Side-chain replacements in an antibody Fv modelled against a rhodanese-like protein

The surface covered by the binder is a patch of helices and adjoining loops, with a small piece of strand, on a rhodanese-like domain-containing protein from Pseudomonadota. The binder is an antibody Fv. All structures and outcomes described here come from computation, and none rests on a measurement.

Target sequence: MGKALLDRARQRAQLFDVNFAGLVYPSEAWSLFRSGLAALIDVRTSEERKYVGRVPDTQHVPWRAGSNMAINPKFLQQIKGIAPKEAVVLLLSRSGGRSTEATEALAKAGYENAFSVLEGFEGELDNHQQRGTYNGWRYSKLPWIQD

Starting design: VH: EVQLVESGGGLVQPGGSLRLSCAASGFTLSSYVMNWVRQAPGKGLEWVGEIKKNVNIVTTHYAESVKGRFTISRDDSKNSLYLQMNSLKTEDTAVYYCARLFVLGLDDDDELLGFDPWGQGTTVTVSS VL: DIVMTQTPLSLSVTPGQPASISCKSSQSLALFDDHDDLNWVLQKPGQSPQRLIYEVSKRASGVPDRFSGSGSGTDFTLKISRVEAEDVGVYYCMQLFYLPTFGQGTKLEIK

Predicted starting complex, target first:
Amino acid sequence: MGKALLDRARQRAQLFDVNFAGLVYPSEAWSLFRSGLAALIDVRTSEERKYVGRVPDTQHVPWRAGSNMAINPKFLQQIKGIAPKEAVVLLLSRSGGRSTEATEALAKAGYENAFSVLEGFEGELDNHQQRGTYNGWRYSKLPWIQD
Amino acid sequence: EVQLVESGGGLVQPGGSLRLSCAASGFTLSSYVMNWVRQAPGKGLEWVGEIKKNVNIVTTHYAESVKGRFTISRDDSKNSLYLQMNSLKTEDTAVYYCARLFVLGLDDDDELLGFDPWGQGTTVTVSS
Amino acid sequence: DIVMTQTPLSLSVTPGQPASISCKSSQSLALFDDHDDLNWVLQKPGQSPQRLIYEVSKRASGVPDRFSGSGSGTDFTLKISRVEAEDVGVYYCMQLFYLPTFGQGTKLEIK
């Protein structure tokens, strides 16, 4: 069990002033996921997974979908089909925004071990409106695949 | 004491099939990522594949050299891991080890991953 | 696939002398807080492989302190300060960053 890692992630809940268990960096999320200690759930759109790329073996439950990017009304139902409330669950989005929203929704539904993945798959925007230049899953050279 | 014991090796002709078993004691096999590793005569170690459970999903991965021919499974009631080998080739001749991916207990500040324990191995010979 | 390259592939050492084995990965193994998923495994003659070093430098239980590991990123080293007869065997580096891969092995023999 990655207790020291998860304890650091929980301490971040206060630092980032969030209402859920905590936040993990991409390399921490990968370590927990590849070792079998946590579920890693991609909350991006199907199009993002197909055309931008994805982490191998992740499960997929979009937080927002469609051309208008509306909240997925079945999100909680779909998560309950994947993981019980006791499970350690890590949510991955493009840059951390959608995953933070989705993690808060899980926490309100009783998921006490739900974590948002900081930086996301593509990373945050830099000073030139570009992603992937200083943080993110791909910037960190963690495993990912593309169609 | 934690222990892994492989069995089921033997002589088989090219194109044949064989099923290896790995019995675990001293720990719950389904709580860990389990691996098969092989070693051809006089050669180095080669990872064959893994089986893991992330919450409610069991996934397997295989080395490219065995993908489509080998299948890893487990039986939780027998605390055992299996390797089904089909369409065997002479290149599959090796000693086959099972190994547990161990995550050290975390009284330390560190997370340590490694294969521990390893079994004693079972020999598969694919020969005409 | 992450390729692990060991040098030398064979070592012959006089007892009491040091030994050093290099392992290079085709990509960085670094994760968080300078953690690198690089292990060393020993296979003594006629035995199954056994744990030696975790996370570059952390000795497994029962491993003598004459063994030390170092390195980061793509370059790693295993050192034995004073080789003893019981150290004979084949040493493998192994990455656990993604799907596991091993180096070719370094056979250590006594002169």
């Amino acid at each position: 069990m990655g207790k020291a890692l998860l304890d650091r992630a929980r301490q971040r809940a206060q630092l980032f002033d969030v209402n859920f268990a905590g936040l993990v960096y991409p390399s921490e999320a990968w370590s927990l996921f590849r070792s079998g200690l946590a579920a890693l759930i991609d909350v991006r759109t199907s199009e993002e997974r197909k055309y931008v790329g994805r982490v191998p073996d992740t499960q997929h439950v979009p937080w927002r979908a469609g051309s208008n990017m509306a909240i997925n009304p079945k999100f909680l139902q779909q998560i309950k089909g994947i993981a019980p409330k006791e499970a350690v669950v890590l949510l991955l989005s493009r840059s951390g925004g959608r995953s933070t929203e989705a993690t808060e929704a899980l926490a309100k539904a009783g998921y006490e071990n739900a974590f948002s993945v900081l930086e996301g798959f593509e990373g945050e925007l830099d000073n030139h409106q570009q992603r992937g230049t200083y943080n993110g899953w791909r910037y960190s050279k963690l495993p990912w695949i593309q169609d | 004491e934690v222990q892994l014991v492989e069995s089921g090796g033997g002589l088989v002709q090219p194109g044949g099939s064989l099923r290896l078993s790995c019995a675990a004691s001293g720990f719950t096999l389904s709580s860990y990522v389990m691996n098969w590793v092989r070693q051809a005569p006089g050669k180095g170690l080669e990872w064959v594949g893994e089986i893991k459970k992330n919450v409610n999903i069991v996934t397997t991965h295989y080395a490219e050299s065995v993908k489509g021919r080998f299948t890893i499974s487990r039986d939780d009631s027998k605390n055992s891991l299996y390797l089904q080998m089909n369409s065997l080739k002479t290149e599959d001749t090796a000693v086959y080890y099972c190994a547990r991916l161990f995550v050290l207990g975390l009284d330390d500040d560190d997370e340590l991953l490694g294969f521990d324990p390893w079994g004693q191995g079972t020999t598969v010979t694919v020969s005409s | 696939d992450i390729v692990m390259t060991q040098t030398p592939l064979s070592l012959s050492v006089t007892p009491g002398q040091p030994a050093s084995i290099s392992c290079k990965s085709s990509q960085s193994l670094a994760l968080f807080d300078d953690h690198d998923d690089l292990n060393w495994v020993l296979q003594k003659p006629g035995q199954s492989p056994q744990r030696l070093i975790y996370e570059v430098s952390k000795r497994a239980s029962g491993v003598p302190d004459r063994f030390s590991g170092s390195g980061s990123g793509t370059d790693f080293t295993l050192k034995i300060s004073r080789v003893e007869a019981e150290d004979v065997g084949v040493y493998y580096c192994m990455q656990l960053f993604y799907l596991p891969t091993f180096g070719q092995g370094t056979k250590l023999e006594i002169k």

Binder residues carry the prefix H: for the heavy chain or L: for the light chain, target residues have no prefix, and numbering is sequential along each chain. In the starting model, CDR-H2 lies against F33, A38, A39 and the stretch around A83, while CDR-H3 reaches R34. CDR-L1 meets L5, S27 and E28, and CDR-L3 covers W30, L142 and P143. Each candidate is made from, and compared with, the best design so far, called the incumbent.

Predicted binding by the H:L104I + H:L113V + L:F32M candidate trails that of the incumbent. In CDR-H3, H:L104 grazes M1 and H:L113 rests against R34, but neither β-branched successor keeps a lasting contact. In CDR-L1, the ring of L:F32 spans L5, S27 and E28, whereas methionine reaches only S27. Elsewhere, H:T59 gains D57 and H:V55 loses P84. Thinner packing plausibly explains the result, though no single replacement can be blamed.

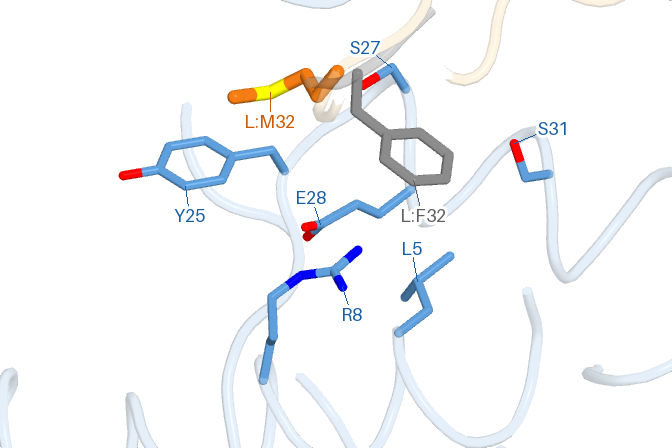
L:F32M is shown near L5, S27 and E28, with the old side chain in gray, the new one in orange and target residues in blue. The close-ups each come from a single predicted structure, whose polar contacts are dashed; only those that persist from model to model count as bonds in the text.

With H:V103T + L:Y98R, affinity for the target is expected to decrease. H:V103 in CDR-H3 brushes M1, S35 and L37, and the more polar threonine holds none of them. In CDR-L3, L:Y98 lies against W30 and P143, while arginine retains only P143. Its neighbour L:F97 loses P143 and a backbone hydrogen bond to R34, and H:L113 also leaves R34. A tryptophan and a proline may be better served by an aromatic ring than by a flexible, charged side chain. The starting design remains the incumbent.

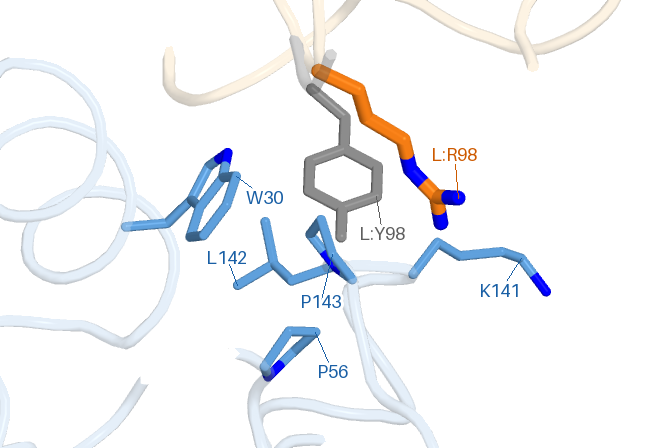
L:Y98R is shown with target residues W30, P56, L142 and P143.

H:D116A, applied to this binder, yields a tighter predicted binder of the target. Neither aspartate nor alanine at this CDR-H3 position makes a stable target contact, so the effect appears indirect. Earlier in the loop, H:V103 now settles against S35 and H:L104 against G2 and S31, while packing is lost between H:V55 and P84, H:N56 and I82, and H:L113 and R34. Removing the carboxylate may let the loop sit differently on the target. This candidate becomes the incumbent.

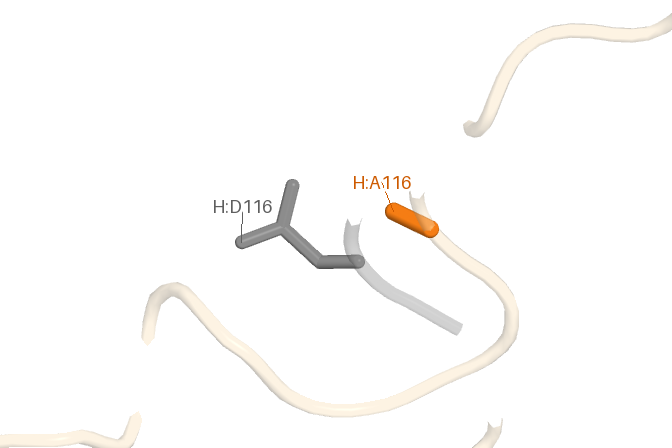
H:D116A is shown with no target residue near enough to be drawn.

When H:L106D + L:L31N is applied, modelled binding weakens greatly. H:L106 in CDR-H3 lies on G2 and L37, and aspartate abandons both. L:L31 in CDR-L1 lightly touches S27, W30, S31 and L142, of which asparagine keeps only S27. H:V103 also loses S35, and H:L104 loses S31 and L32. Both replacements put polar groups beside partly nonpolar surface, where shedding water is probably costly. Neither is kept.

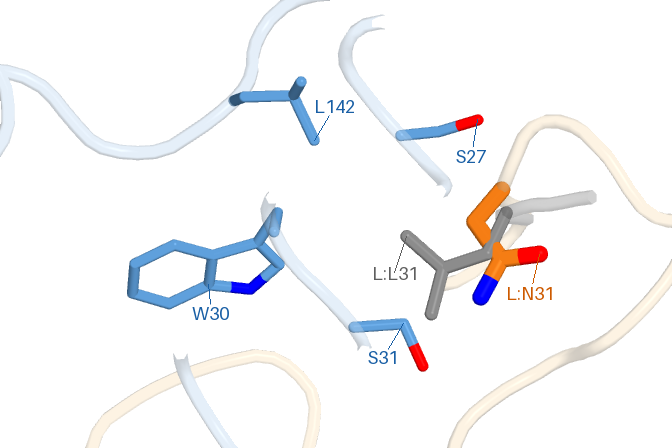
L:L31N appears beside target residues S27, W30, S31 and L142.

The binding prediction for L:F32I + L:Y98I is a large loss. In the incumbent, L:F32 covers M1, L5, E28 and S31, but isoleucine finds no steady partner. L:I98 preserves the tyrosine's backbone hydrogen bond to R34 and its contact with P143, yet gives up W30 and P56, and L:F97 parts from L142. Since isoleucine is nonpolar, the result suggests that ring shape and reach matter at one or both positions. The incumbent stands.

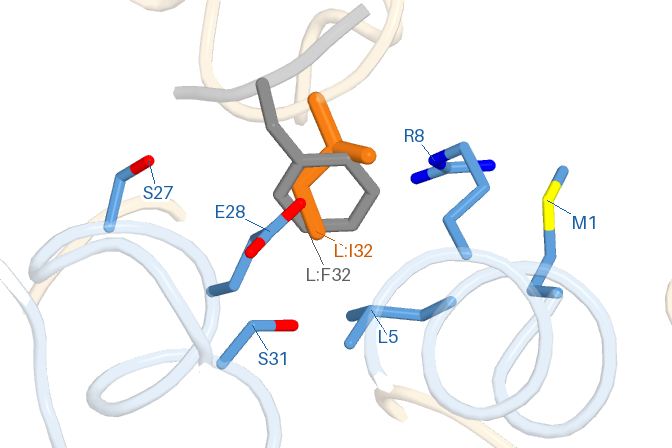
L:F32I is drawn among target residues M1, L5, E28 and S31.

Computed binding by the L:L31F candidate falls short of the incumbent's. Where leucine only skims S27, W30, S31 and L142, phenylalanine presses against W30 and S31 and gains a backbone hydrogen bond to S27. These added contacts do not explain the decline. The lone replacement does show that closer contact need not improve a prediction, and leucine stays.

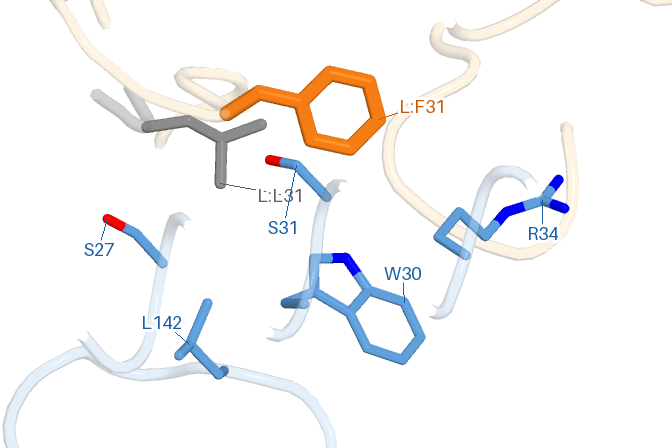
L:L31F is shown near target residues S27, W30, S31 and R34.

With H:N54P + L:L31S + L:F32D, affinity is predicted to fall steeply. In the incumbent, H:N54 of CDR-H2 hydrogen-bonds to the backbone of F33 and A38 and leans on F33, while L:L31 and L:F32 border S31. The candidate cannot be placed reliably on the target, so its contacts are unknown. On chemical grounds, proline lacks the donor needed for those hydrogen bonds, serine offers little nonpolar surface, and aspartate would bring negative charge near E28. All three are discarded.

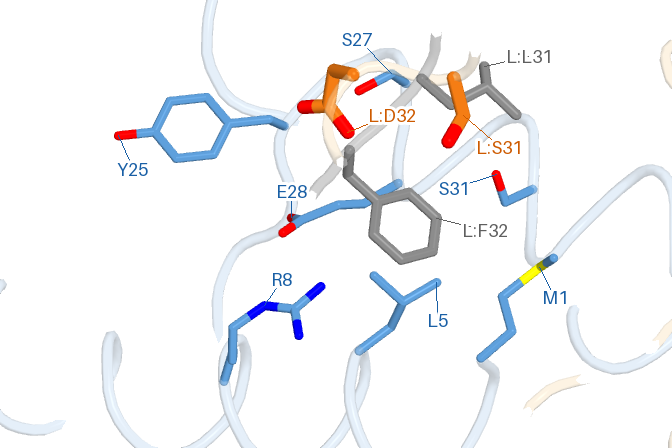
L:F32D and L:L31S are shown with target residues L5, S27, E28 and S31.

H:N54L + L:Q27Y + L:Y98I yields what is predicted to be a much looser binder. Again the model settles on no dependable arrangement. Leucine is close to H:N54 in size but has no amide to offer F33 and A38, and isoleucine removes the L:Y98 ring from W30, P56 and P143. L:Q27 in CDR-L1 only grazes K141, and the effect of tyrosine there cannot be separated from the rest. The incumbent is unchanged.

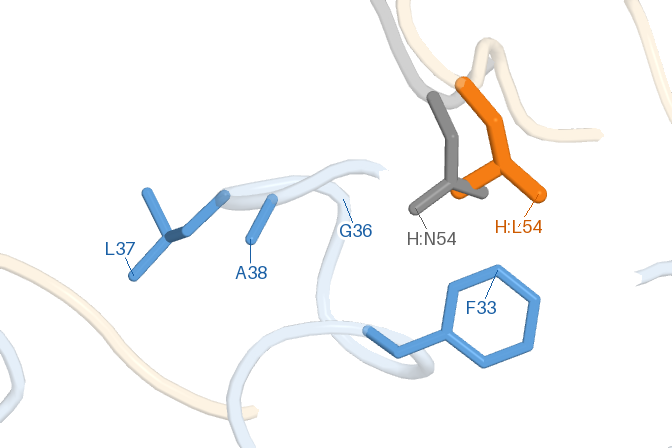
H:N54L appears next to target residues F33, G36, L37 and A38.

When H:V55K + L:Y98L is applied, the hold on the target is expected to weaken sharply. H:V55 in CDR-H2 sits against A39 and A83, two small nonpolar residues that seem poor partners for a long, charged lysine. Leucine, like isoleucine, cannot reproduce the flat face that L:Y98 presents to W30 and the two prolines. These are inferences from the incumbent, because the placement of this rejected candidate is uncertain.

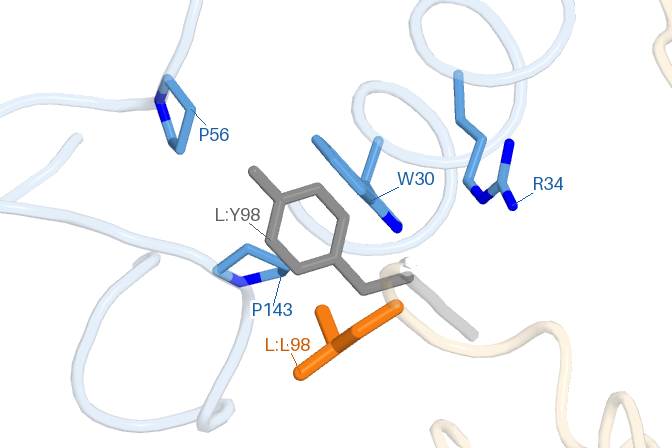
L:Y98L, laid onto the earlier design's pose, is shown with W30, R34, P56 and P143.

The computed verdict on L:F97E + L:Y98D is a large loss of binding. L:F97 makes a backbone hydrogen bond to W30 and rests on L142 and P143, so that with L:Y98 it covers a largely nonpolar patch. Two adjacent carboxylates would probably be expensive to bury there. No trustworthy pose emerges to test this reading, and both rings are retained.

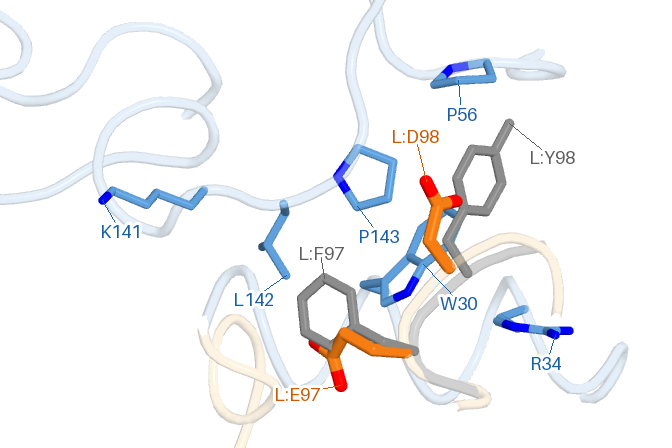
L:F97E + L:Y98D, superimposed on the earlier design's pose, is shown with W30, P56, L142 and P143.

Predicted binding by the H:L112F + L:L96E candidate surpasses that of the incumbent. H:L112 in CDR-H3 has no persistent target contact, and neither does the phenylalanine. In CDR-L3, L:L96 makes a backbone hydrogen bond to R34, whereas glutamate only brushes that residue. Attraction between the carboxylate and the arginine is conceivable, but the contacts themselves do not account for the gain. Both replacements join H:D116A in the new incumbent.

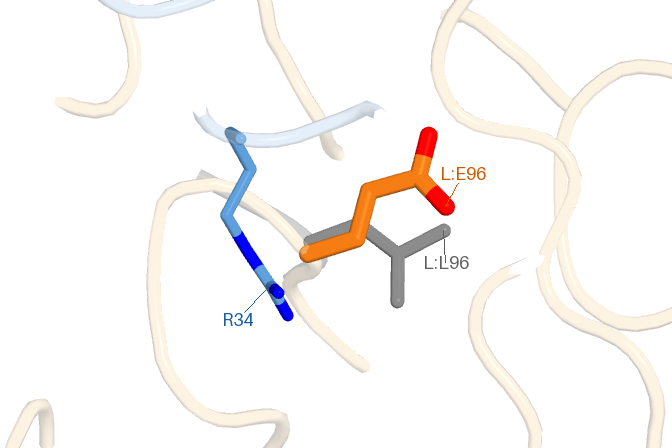
L:L96E is drawn beside target residue R34.

With H:D108G + H:L113Y + L:F32M, affinity is expected to drop markedly. In CDR-H3, glycine picks up a faint contact with K3 where aspartate had no steady partner, and tyrosine grazes M1 as leucine did. Methionine again reaches only S27, in place of the L:F32 contacts with M1, L5, E28 and S31. H:N56 and H:E111 gain hydrogen bonds to the backbone of I82 and M1, respectively, while H:V103 loses R34. The missing ring is a reasonable suspect, although glycine could also loosen the loop. The candidate is set aside.

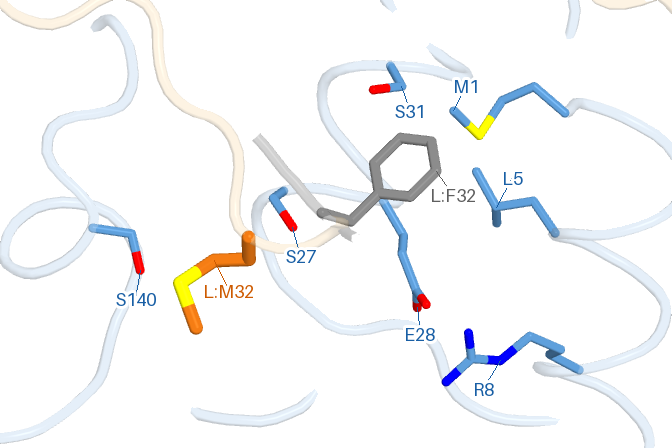
L:F32M is shown among target residues M1, L5, S27, E28 and S31.

H:F115L + L:H35K + L:P100A, applied to the incumbent, yields a binder modelled as tighter. H:F115 in CDR-H3 and its replacement both lack a steady target contact. L:H35 in CDR-L1 lies against M1 and L:P100 in CDR-L3 just reaches R34, and both contacts disappear. H:V33 in CDR-H1 gains S35, while H:V103 loses R34 and H:L104 loses M1 and G2. The contacts leave the improvement unexplained, though the loops may have settled differently. All three replacements are carried forward.

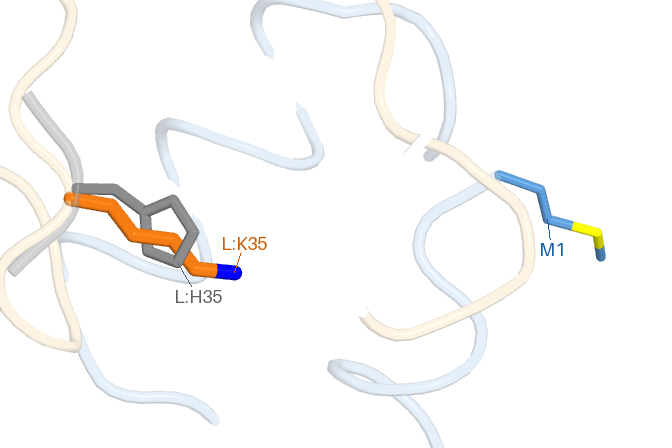
L:H35K appears with target residue M1.

When H:V55F + H:T59R is applied, predicted binding weakens severely. Both positions lie in CDR-H2. Phenylalanine keeps the valine's contacts with A39 and A87 but exchanges A83 for P84, and arginine keeps the threonine's packing against D57 while adding a hydrogen bond to its backbone. H:F102 gains S35, but H:N54 loses its hydrogen bond to the backbone of F33. The added bulk may nudge the loop out of position, and neither replacement is adopted.

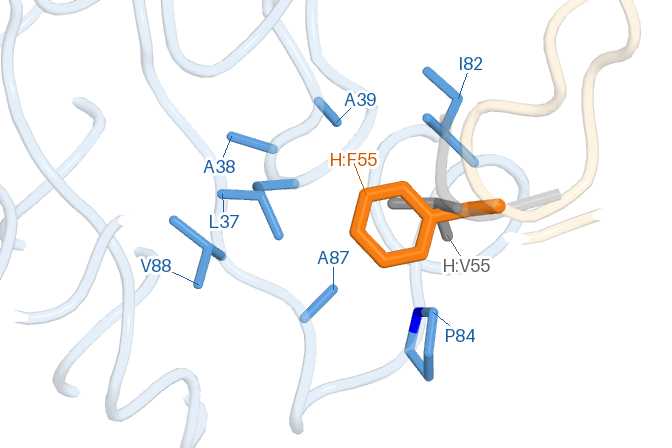
H:V55F is shown near target residues A39, I82, P84 and A87.

The best design overall therefore carries H:L112F + H:F115L + H:D116A + L:H35K + L:L96E + L:P100A. It is predicted to bind far better than the starting design, and its interface is modelled with confidence.

Final design: VH: EVQLVESGGGLVQPGGSLRLSCAASGFTLSSYVMNWVRQAPGKGLEWVGEIKKNVNIVTTHYAESVKGRFTISRDDSKNSLYLQMNSLKTEDTAVYYCARLFVLGLDDDDEFLGLAPWGQGTTVTVSS VL: DIVMTQTPLSLSVTPGQPASISCKSSQSLALFDDKDDLNWVLQKPGQSPQRLIYEVSKRASGVPDRFSGSGSGTDFTLKISRVEAEDVGVYYCMQEFYLATFGQGTKLEIK

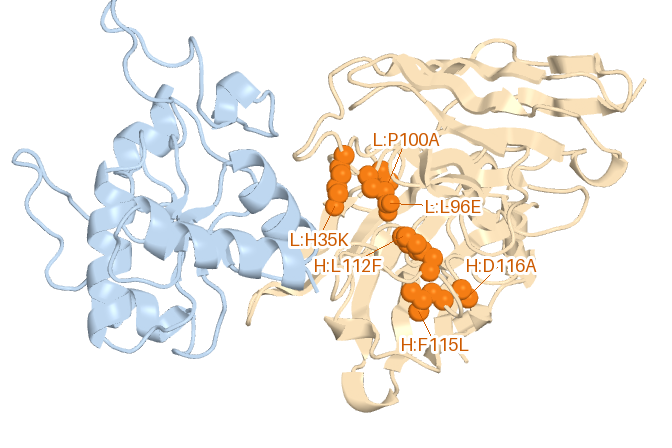
The final complex is shown with the target in pale blue, the binder in pale orange and the side chains that differ from the start as orange spheres.

Against this target, the predictions favor aromatic light-chain residues: L:F32 on L5, S27 and E28, L:F97 on L142 and P143, and L:Y98 on W30, P56 and P143. In CDR-H2 they favor an amide at H:N54 for the backbone of F33 and A38, and a compact nonpolar residue at H:V55 for A39, A83 and A87. The leucines H:L104 and H:L106 add packing on S31 and M1, while H:H61 hydrogen-bonds to D57 and L:D33 forms a salt bridge with R8. Most of these preferences are inferred from combined replacements or from contacts alone, and only alanine over aspartate at H:116 and leucine over phenylalanine at L:31 are isolated. The predictions discourage trading the rings for aliphatic or charged groups, making H:L106 and L:L31 polar, and crowding CDR-H2. They favor keeping these contacts intact and adjusting nearby loop positions whose side chains have little or no direct hold on the target.